# A nanobody on the strands of ZrgA

The surface this nanobody covers on ZrgA, a zinc uptake protein from Vibrio, is made mostly of β-strands and nearby loops, where acidic and polar side chains mingle with leucines.

Target sequence: MKPTILAVVIGMAVSTNVLANEEFRSHEAHVHGKVEVNIAQDGQELLVEVTAPGADVVGFEHAPKTAEQKALFEQAIAQLNKPEELFGFNNTSCTLKFKSVTNTLEGDHDDHEGHDHSEGGHGEFTAEYHYQCSDIANLNTVNTQWFSKFSNTKSMTVNLLTDSVQTQEVLNAERVSFRF

Starting nanobody: QVQLQESGGGLVQAGGSLRLSCAASGGSFGMYNMGWFRQAPGKEREFVAASLGRGGETYYADSVRGRFTISRDNAKNTVYLEMNSLKPEDTAVYYCAARVGPISQFRDPSRIRFWGQGTQVTVSS

In silico complex, binder last:
Amino acid sequence: MKPTILAVVIGMAVSTNVLANEEFRSHEAHVHGKVEVNIAQDGQELLVEVTAPGADVVGFEHAPKTAEQKALFEQAIAQLNKPEELFGFNNTSCTLKFKSVTNTLEGDHDDHEGHDHSEGGHGEFTAEYHYQCSDIANLNTVNTQWFSKFSNTKSMTVNLLTDSVQTQEVLNAERVSFRF
Amino acid sequence: QVQLQESGGGLVQAGGSLRLSCAASGGSFGMYNMGWFRQAPGKEREFVAASLGRGGETYYADSVRGRFTISRDNAKNTVYLEMNSLKPEDTAVYYCAARVGPISQFRDPSRIRFWGQGTQVTVSS
Repeated sequence: MKPTILAVVIGMAVSTNVLANEEFRSHEAHVHGKVEVNIAQDGQELLVEVTAPGADVVGFEHAPKTAEQKALFEQAIAQLNKPEELFGFNNTSCTLKFKSVTNTLEGDHDDHEGHDHSEGGHGEFTAEYHYQCSDIANLNTVNTQWFSKFSNTKSMTVNLLTDSVQTQEVLNAERVSFRF
Repeated sequence: QVQLQESGGGLVQAGGSLRLSCAASGGSFGMYNMGWFRQAPGKEREFVAASLGRGGETYYADSVRGRFTISRDNAKNTVYLEMNSLKPEDTAVYYCAARVGPISQFRDPSRIRFWGQGTQVTVSS
């Protein structure tokens, strides 16, 4: 009997289906008392994106109707337009270069794409802050005064992605900073 | 503000191919996850594919995996969707989408920060 040499395929066929190792967190619907913050680095720039329920920011999730609601709305917009009172970064010097505060409370039905069926969290604020940071590689601390400014928020989930670090941290009124 | 403009939609026969483009303006797109959703008549908007801003990872809905390929050109601020082996059930308005953060925030259309205006894809039998 001649031995049959079985050709061994040295290379594996790469399939995205086999390597689908994404860590999907369970998606949470819009949850009152929970704020999300995404922080991303691009070169020497830092982007901070905040998504906060209307309930956390102004105490309601519809267009303001009463004079009191309009005053709370204007005060909240003013506070969100002062990111230096909301977030701090240590070991680097960051200069605010761009800010944008938007919301869905003044728009059509809180859903710009017309979907009717969503959890009762229709009103959100989104704040976007872009910074130029002189020594961004030295950035090692994020701190916030959010909980002192918006007492309805129970927790803040911060997703951080820099050139060297990818982490998720949960902040609250007793933990207003993290090191990385 | 990020602005997104789709192109490349049209009518194609089943088994055919189509390439969608989404040009982005108004900022640095290297930090944004970008991708595609679609909405068929009478249905909710659903996730199709995403390309993460950093690391270049790609993600696909099960219904399109192996047939569609997402890619991006950061120098042109453009994301592409190569659609092959098209089926009548791929008929929809296709929307470009952008958001920073983890992929889990991208898969839910209610979590998308920026939308394009949409481009119609019609696959005839």

Both chains are numbered sequentially, without an antibody numbering scheme. All structures are modelled, and every effect on binding is predicted from them rather than measured. Each candidate is compared with the parent sequence, the best design up to that point. Replacements are always in the binder.

## 1. Positions 103 and 105

I103→L/Q105→G, in CDR3, is predicted to be very harmful. In the parent, I103 grazes target F24 and Q105 hydrogen-bonds to target E36 and N38; the candidate has no reliable placement. Glycine cannot make those side-chain bonds, a plausible cause, though neither replacement is tested alone.

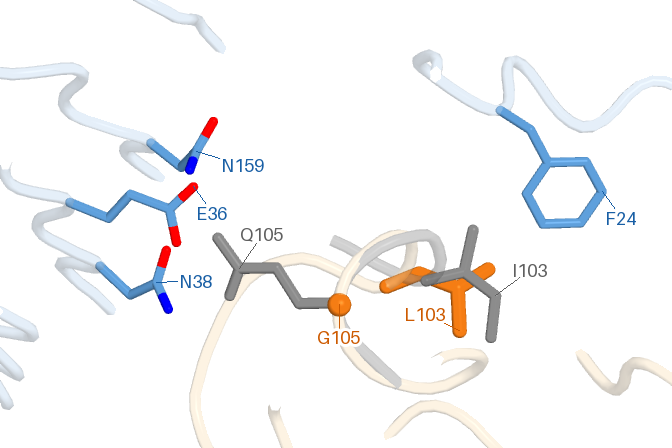
I103→L/Q105→G overlaid on the parent pose by target F24, E36, N38 and N159, with old side chains gray, new ones orange and target residues blue. These views use one predicted model apiece and draw its polar contacts as dashes; some don't hold up in repeat predictions, and the text doesn't count them.

## 2. Position 108

With D108→Q in CDR3, the nanobody is less likely to bind, by the model. D108 has no consistent target partner, yet the candidate's docking becomes uncertain. The contacts do not explain this.

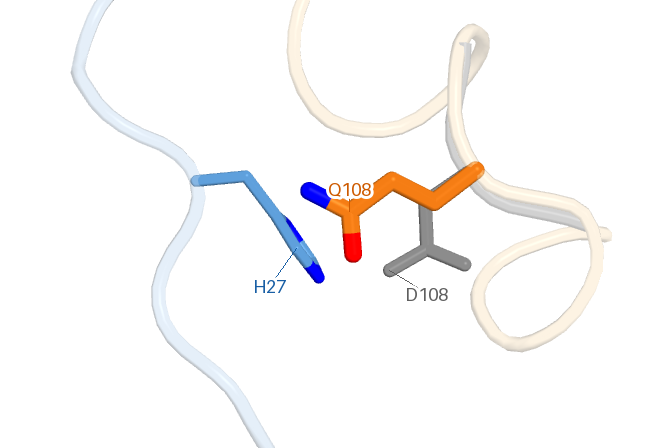
D108→Q overlaid on the parent pose, near target H27.

## 3. Position 104

S104→E, also in CDR3, is predicted to be helpful and is carried forward. Serine brushes target F24, while glutamate finds no lasting partner. The benefit may be indirect: the binder shifts, bringing its D108 against target S26 and its R111 against target A29.

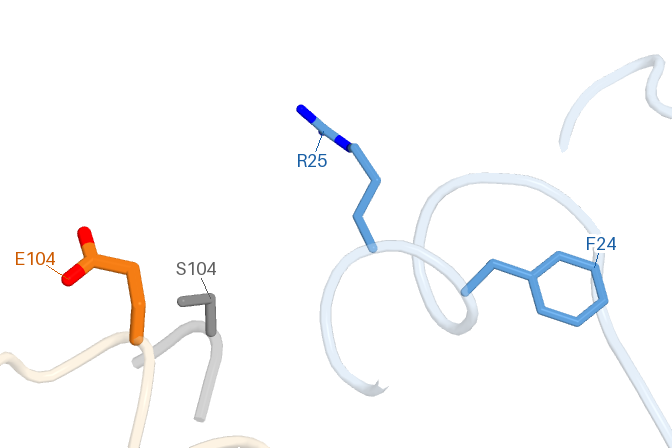
S104→E with target F24 and R25.

## 4. Position 54

R54→V in CDR2 makes binding more likely, by the model, and joins the parent sequence. Arginine forms a salt bridge with target D163, hydrogen-bonds to the backbone of target Q41 and T162, and lies against target L161. Valine keeps only the L161 contact. As the pose adjusts, binder M31 gains target A40 and Q41, while binder D108 leaves target S26. A compact hydrophobic group apparently suits this spot better than a long charged one.

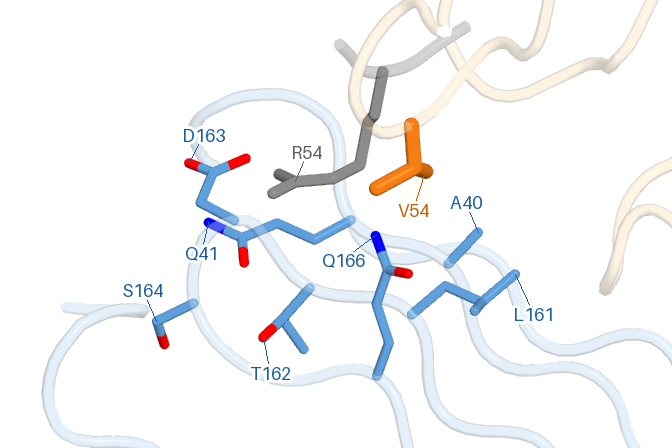
R54→V with target A40, Q41, L161, T162 and D163.

## 5. Position 102

The CDR3 replacement P102→N is predicted to be severely harmful. Proline rests against target N159; with asparagine, no dependable pose emerges. Proline's ring restricts the backbone and may hold the loop in a shape that fits.

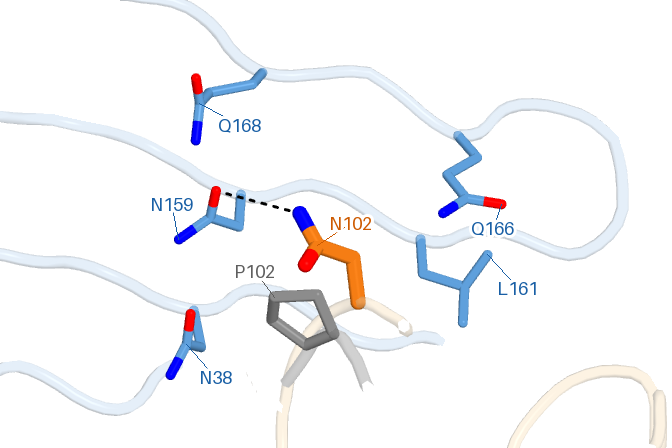
P102→N with target N38, N159 and L161.

## 6. Positions 30 and 101

G30→E/G101→R, spanning CDR1 and CDR3, leaves the nanobody far less likely to bind, by the model. The glycines lightly touch the target, G30 at D42 and G101 at N38 and L161, and the candidate cannot be placed with confidence. Charge repulsion near target D42 or crowding by arginine could be responsible.

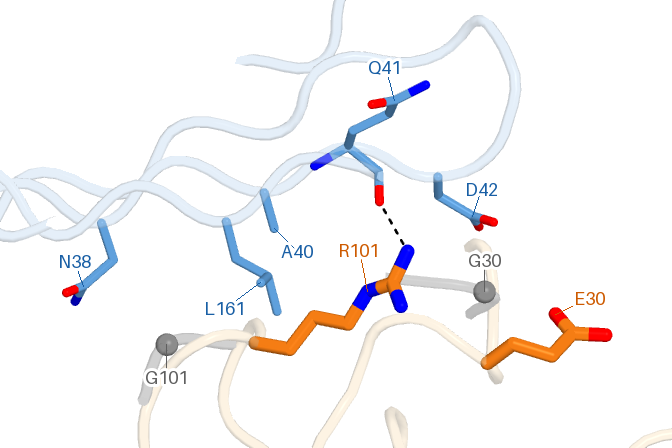
G30→E/G101→R with target N38, D42 and L161.

## 7. Position 101

G101→L alone is predicted to be very harmful. Leucine might seem a natural partner for target L161, but glycine's light contact there and with target N38 gives way to an uncertain pose. CDR3 probably needs glycine's small size or backbone freedom here.

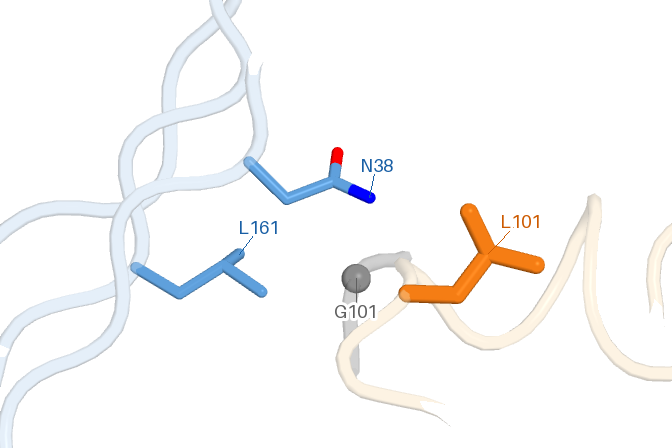
G101→L overlaid on the parent pose, with target N38 and L161.

## 8. Position 113

By the model, R113→G in CDR3 makes binding much less likely. Arginine forms salt bridges with target E49 and E128 and leans on target T126; the glycine candidate has no trustworthy pose. Charge need not be the explanation, since glycine also removes bulk and loosens the backbone.

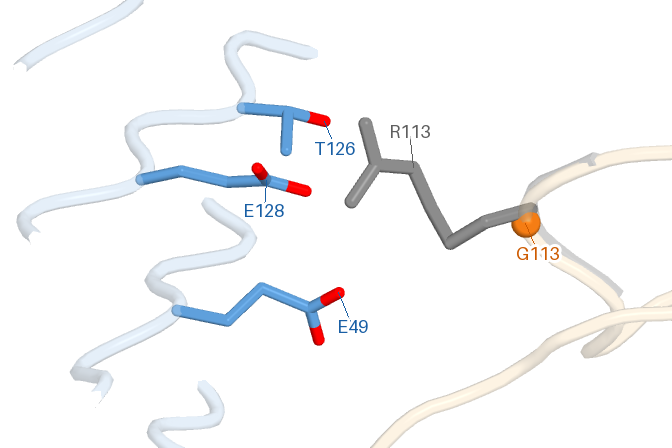
R113→G overlaid on the parent pose, with target E49, T126 and E128.

## 9. Positions 31 and 114

M31→L/F114→H is predicted to be helpful, and both replacements are kept. In CDR1, leucine retains methionine's contacts with target A40, Q41, D42, E45 and L47, losing L46. In CDR3, phenylalanine only skims target E128, whereas histidine's polar ring rests against it and hydrogen-bonds to it. The pose shifts, with binder Y32 gaining a hydrogen bond to target H130 and binder R99 settling against target E49. The credit cannot be divided between the two replacements.

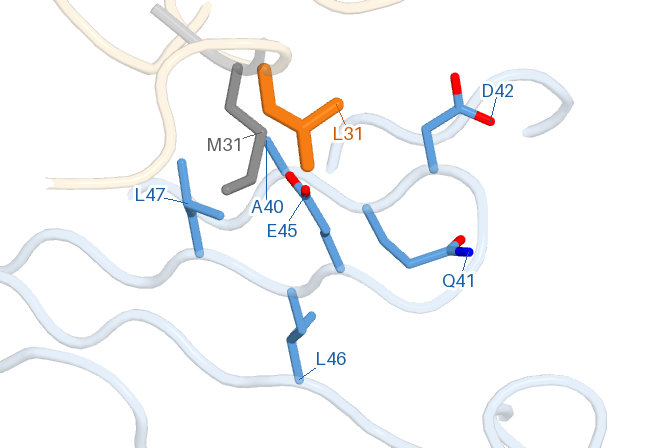
M31→L with target A40, Q41, D42, E45, L46 and L47.

## 10. Position 109

P109→Y in CDR3 is predicted to be harmless but brings no gain, so the parent sequence stands. Proline grazes target F24, and tyrosine has no regular partner. Elsewhere, binder V100 loses contact with target N38, while binder E44 moves away from the like-charged target E23; these changes may offset each other.

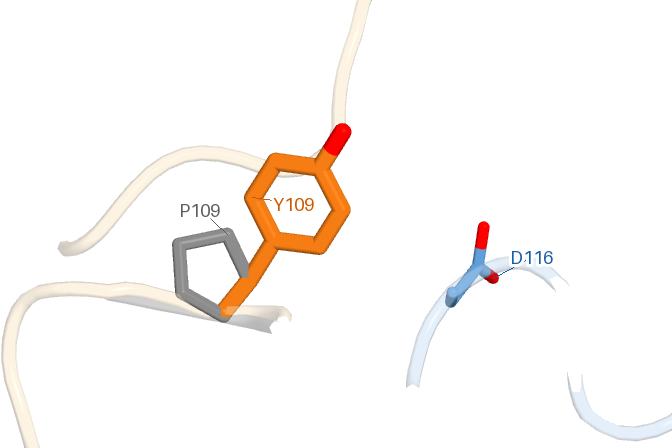
P109→Y near target D116, with the parent overlaid on the new pose.

## 11. Position 54

The CDR2 candidate V54→N is less likely to bind, by the model. Asparagine trades valine's packing against target L161 and T162 for a hydrogen bond to the T162 backbone. The binder moves, separating its L31 from target E45 and breaking its Y32 bond to target H130. The new polar bond seemingly does not repay the lost fit.

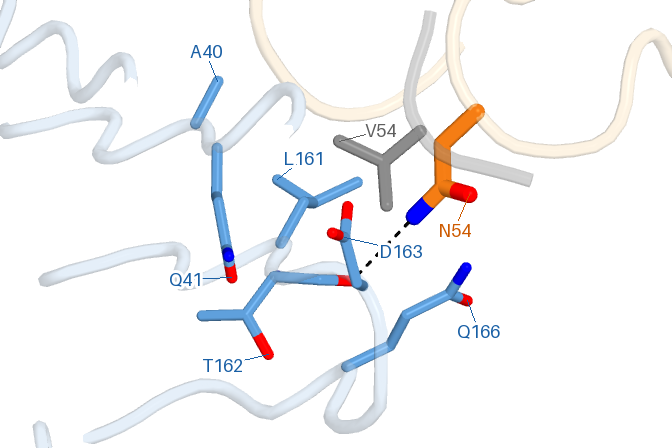
V54→N with target L161, T162 and D163.

## 12. Position 32

Y32→P in CDR1 is predicted to be highly harmful. Tyrosine lies against target L47 and H130 and hydrogen-bonds to target E128 and H130. Proline, which yields no reliable pose, lacks both the aromatic ring and the hydroxyl, and may also distort the loop.

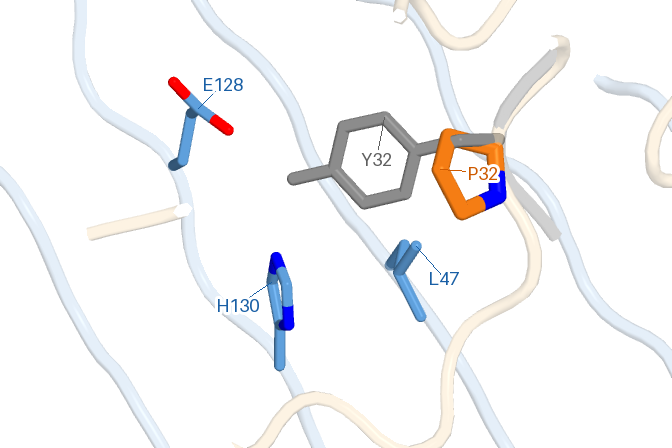
Y32→P overlaid on the parent pose, with target L47, E128 and H130.

## 13. Positions 102 and 114

With P102→F/H114→F in CDR3, binding is far less likely, by the model. The pair removes the proline touching target N159 and the histidine bonded to target E128, and the docking becomes doubtful. Earlier parents accommodated F114, so suspicion falls on losing proline, as in candidate 5, although the effects are not separated.

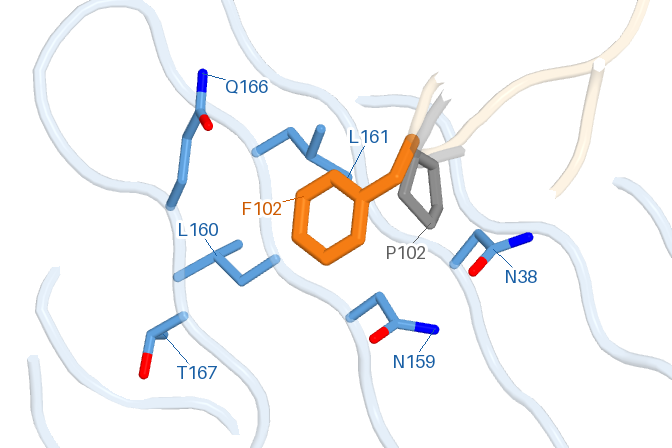
P102→F overlaid on the parent pose, with target N38, N159 and L161.

## 14. Position 31

L31→I in CDR1 is predicted to be harmful. Isoleucine keeps target A40, Q41, D42 and L47 but loses E45, and the shifted pose parts binder V100 from target N38. The side chains are isomers, so shape probably matters: isoleucine branches closer to the backbone.

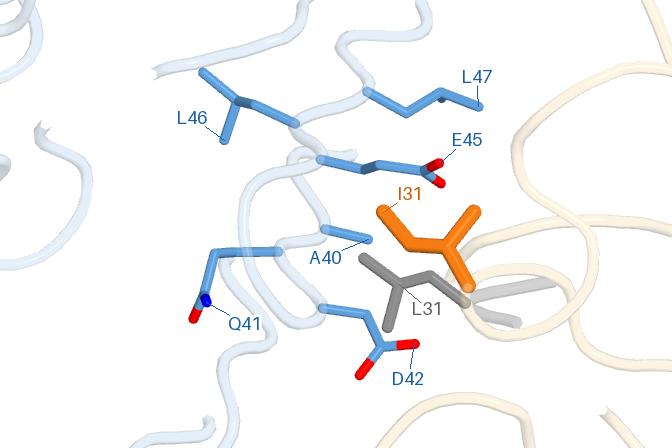
L31→I with target A40, D42, E45 and L47, the parent overlaid on the new pose.

## 15. Position 54

V54→K in CDR2 lowers the likelihood of binding, by the model. Valine nestles against target L161 and T162. Lysine keeps L161, forms salt bridges with target D42 and D163, and hydrogen-bonds to the target Q41 backbone. But the binder shifts, losing the packing of its L31 against target E45 and its R99 against target E49. As with arginine, attractive local pairings seem to cost fit elsewhere.

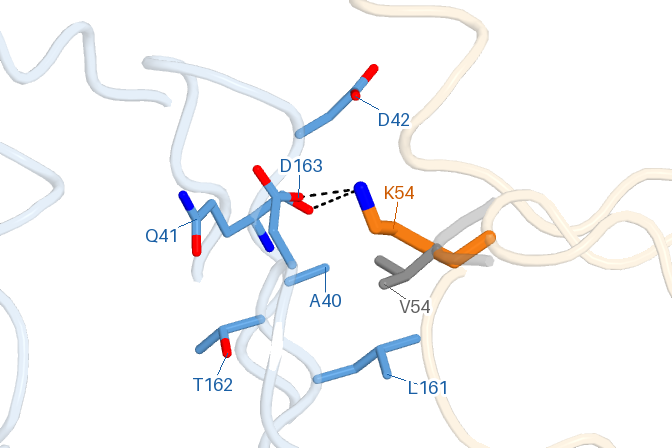
V54→K with target Q41, D42, L161 and D163.

## 16. Position 113

R113→V in CDR3 is predicted to be helpful and enters the parent sequence. By this stage arginine only skirts target E49, T51, E124 and T126, and valine's contacts are similarly light. In the adjusted pose, the binder's V100 backbone hydrogen-bonds to target E49, its V54 reaches target A40, and its E44 moves clear of target E23. Valine may supply the bulk and backbone restraint that glycine lacks, while letting the binder seat better.

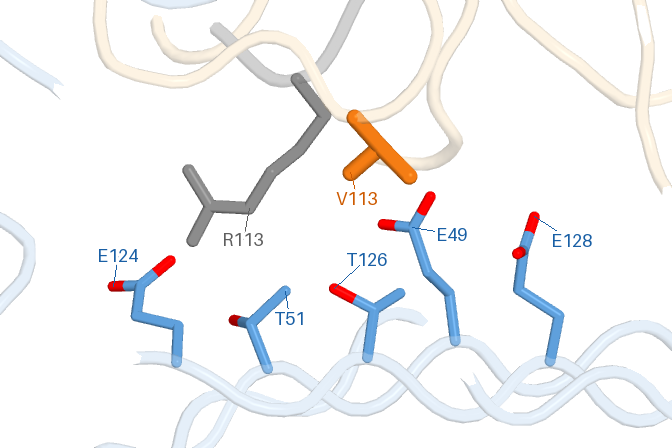
R113→V with target E49, T51, E124, T126 and E128.

## 17. Position 32

The CDR1 candidate Y32→N is much less likely to bind, by the model. Tyrosine's packing and its hydrogen bonds to target E128 and H130 give way to glancing contact with target L47 and E49. In the shifted pose, binder Q1 gains target T102, but binder V2 loses target F98 and binder V54 loses target A40 and T162. Polarity alone apparently cannot replace tyrosine's ring and reach.

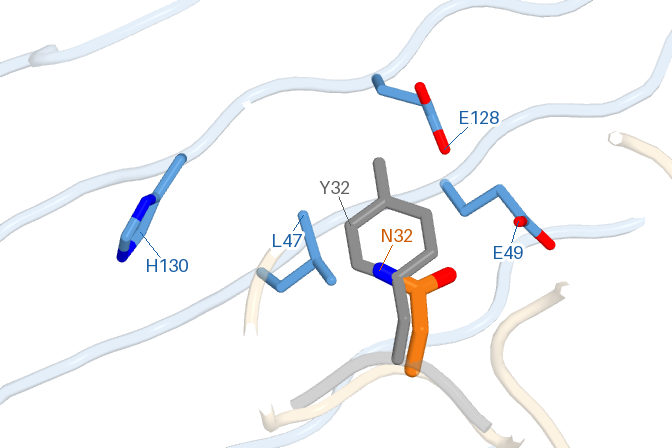
Y32→N with target L47, E49, E128 and H130.

## What ZrgA asks of a binder

The best design is candidate 16, carrying M31→L/R54→V/S104→E/R113→V/F114→H. Its modelled interface is confident, and it is predicted to be far more likely to bind than the starting nanobody.

Final nanobody: QVQLQESGGGLVQAGGSLRLSCAASGGSFGLYNMGWFRQAPGKEREFVAASLGVGGETYYADSVRGRFTISRDNAKNTVYLEMNSLKPEDTAVYYCAARVGPIEQFRDPSRIVHWGQGTQVTVSS

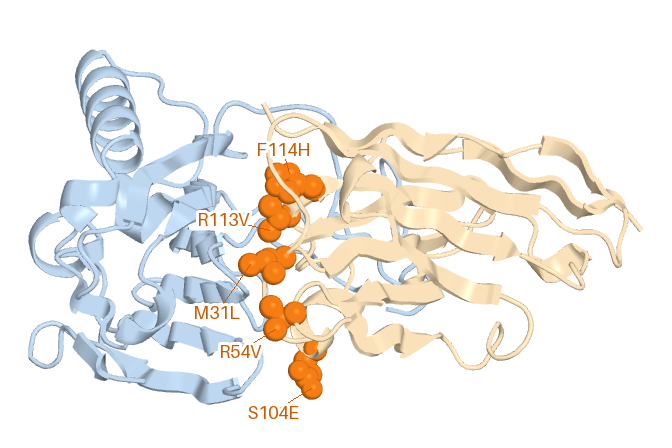
The final complex, with the target pale blue, the binder pale orange and side chains that differ from the start as orange spheres.

The predictions favor well-fitted hydrophobic side chains: leucine at binder position 31, against target A40 and L47, and valine at 54, against target L161. They favor tyrosine at 32, spanning target L47, E128 and H130, with histidine at 114 also bonding to E128, though its separate contribution is unknown.

In CDR3, they favor glycine at 101, proline at 102, glutamate at 104, aspartate at 108 and valine at 113. Binder V100 and Q105 hydrogen-bond to target N38, while binder R99 and R111 pair with target E49 and E36; none of these is varied alone.

The predictions argue against bulk at 101, losing the proline at 102 or the tyrosine at 32, glycine at 113, isoleucine at 31, and polar or positive side chains at 54. Even on this acidic surface, an extra salt bridge appears to count for less than the seating of the whole binder.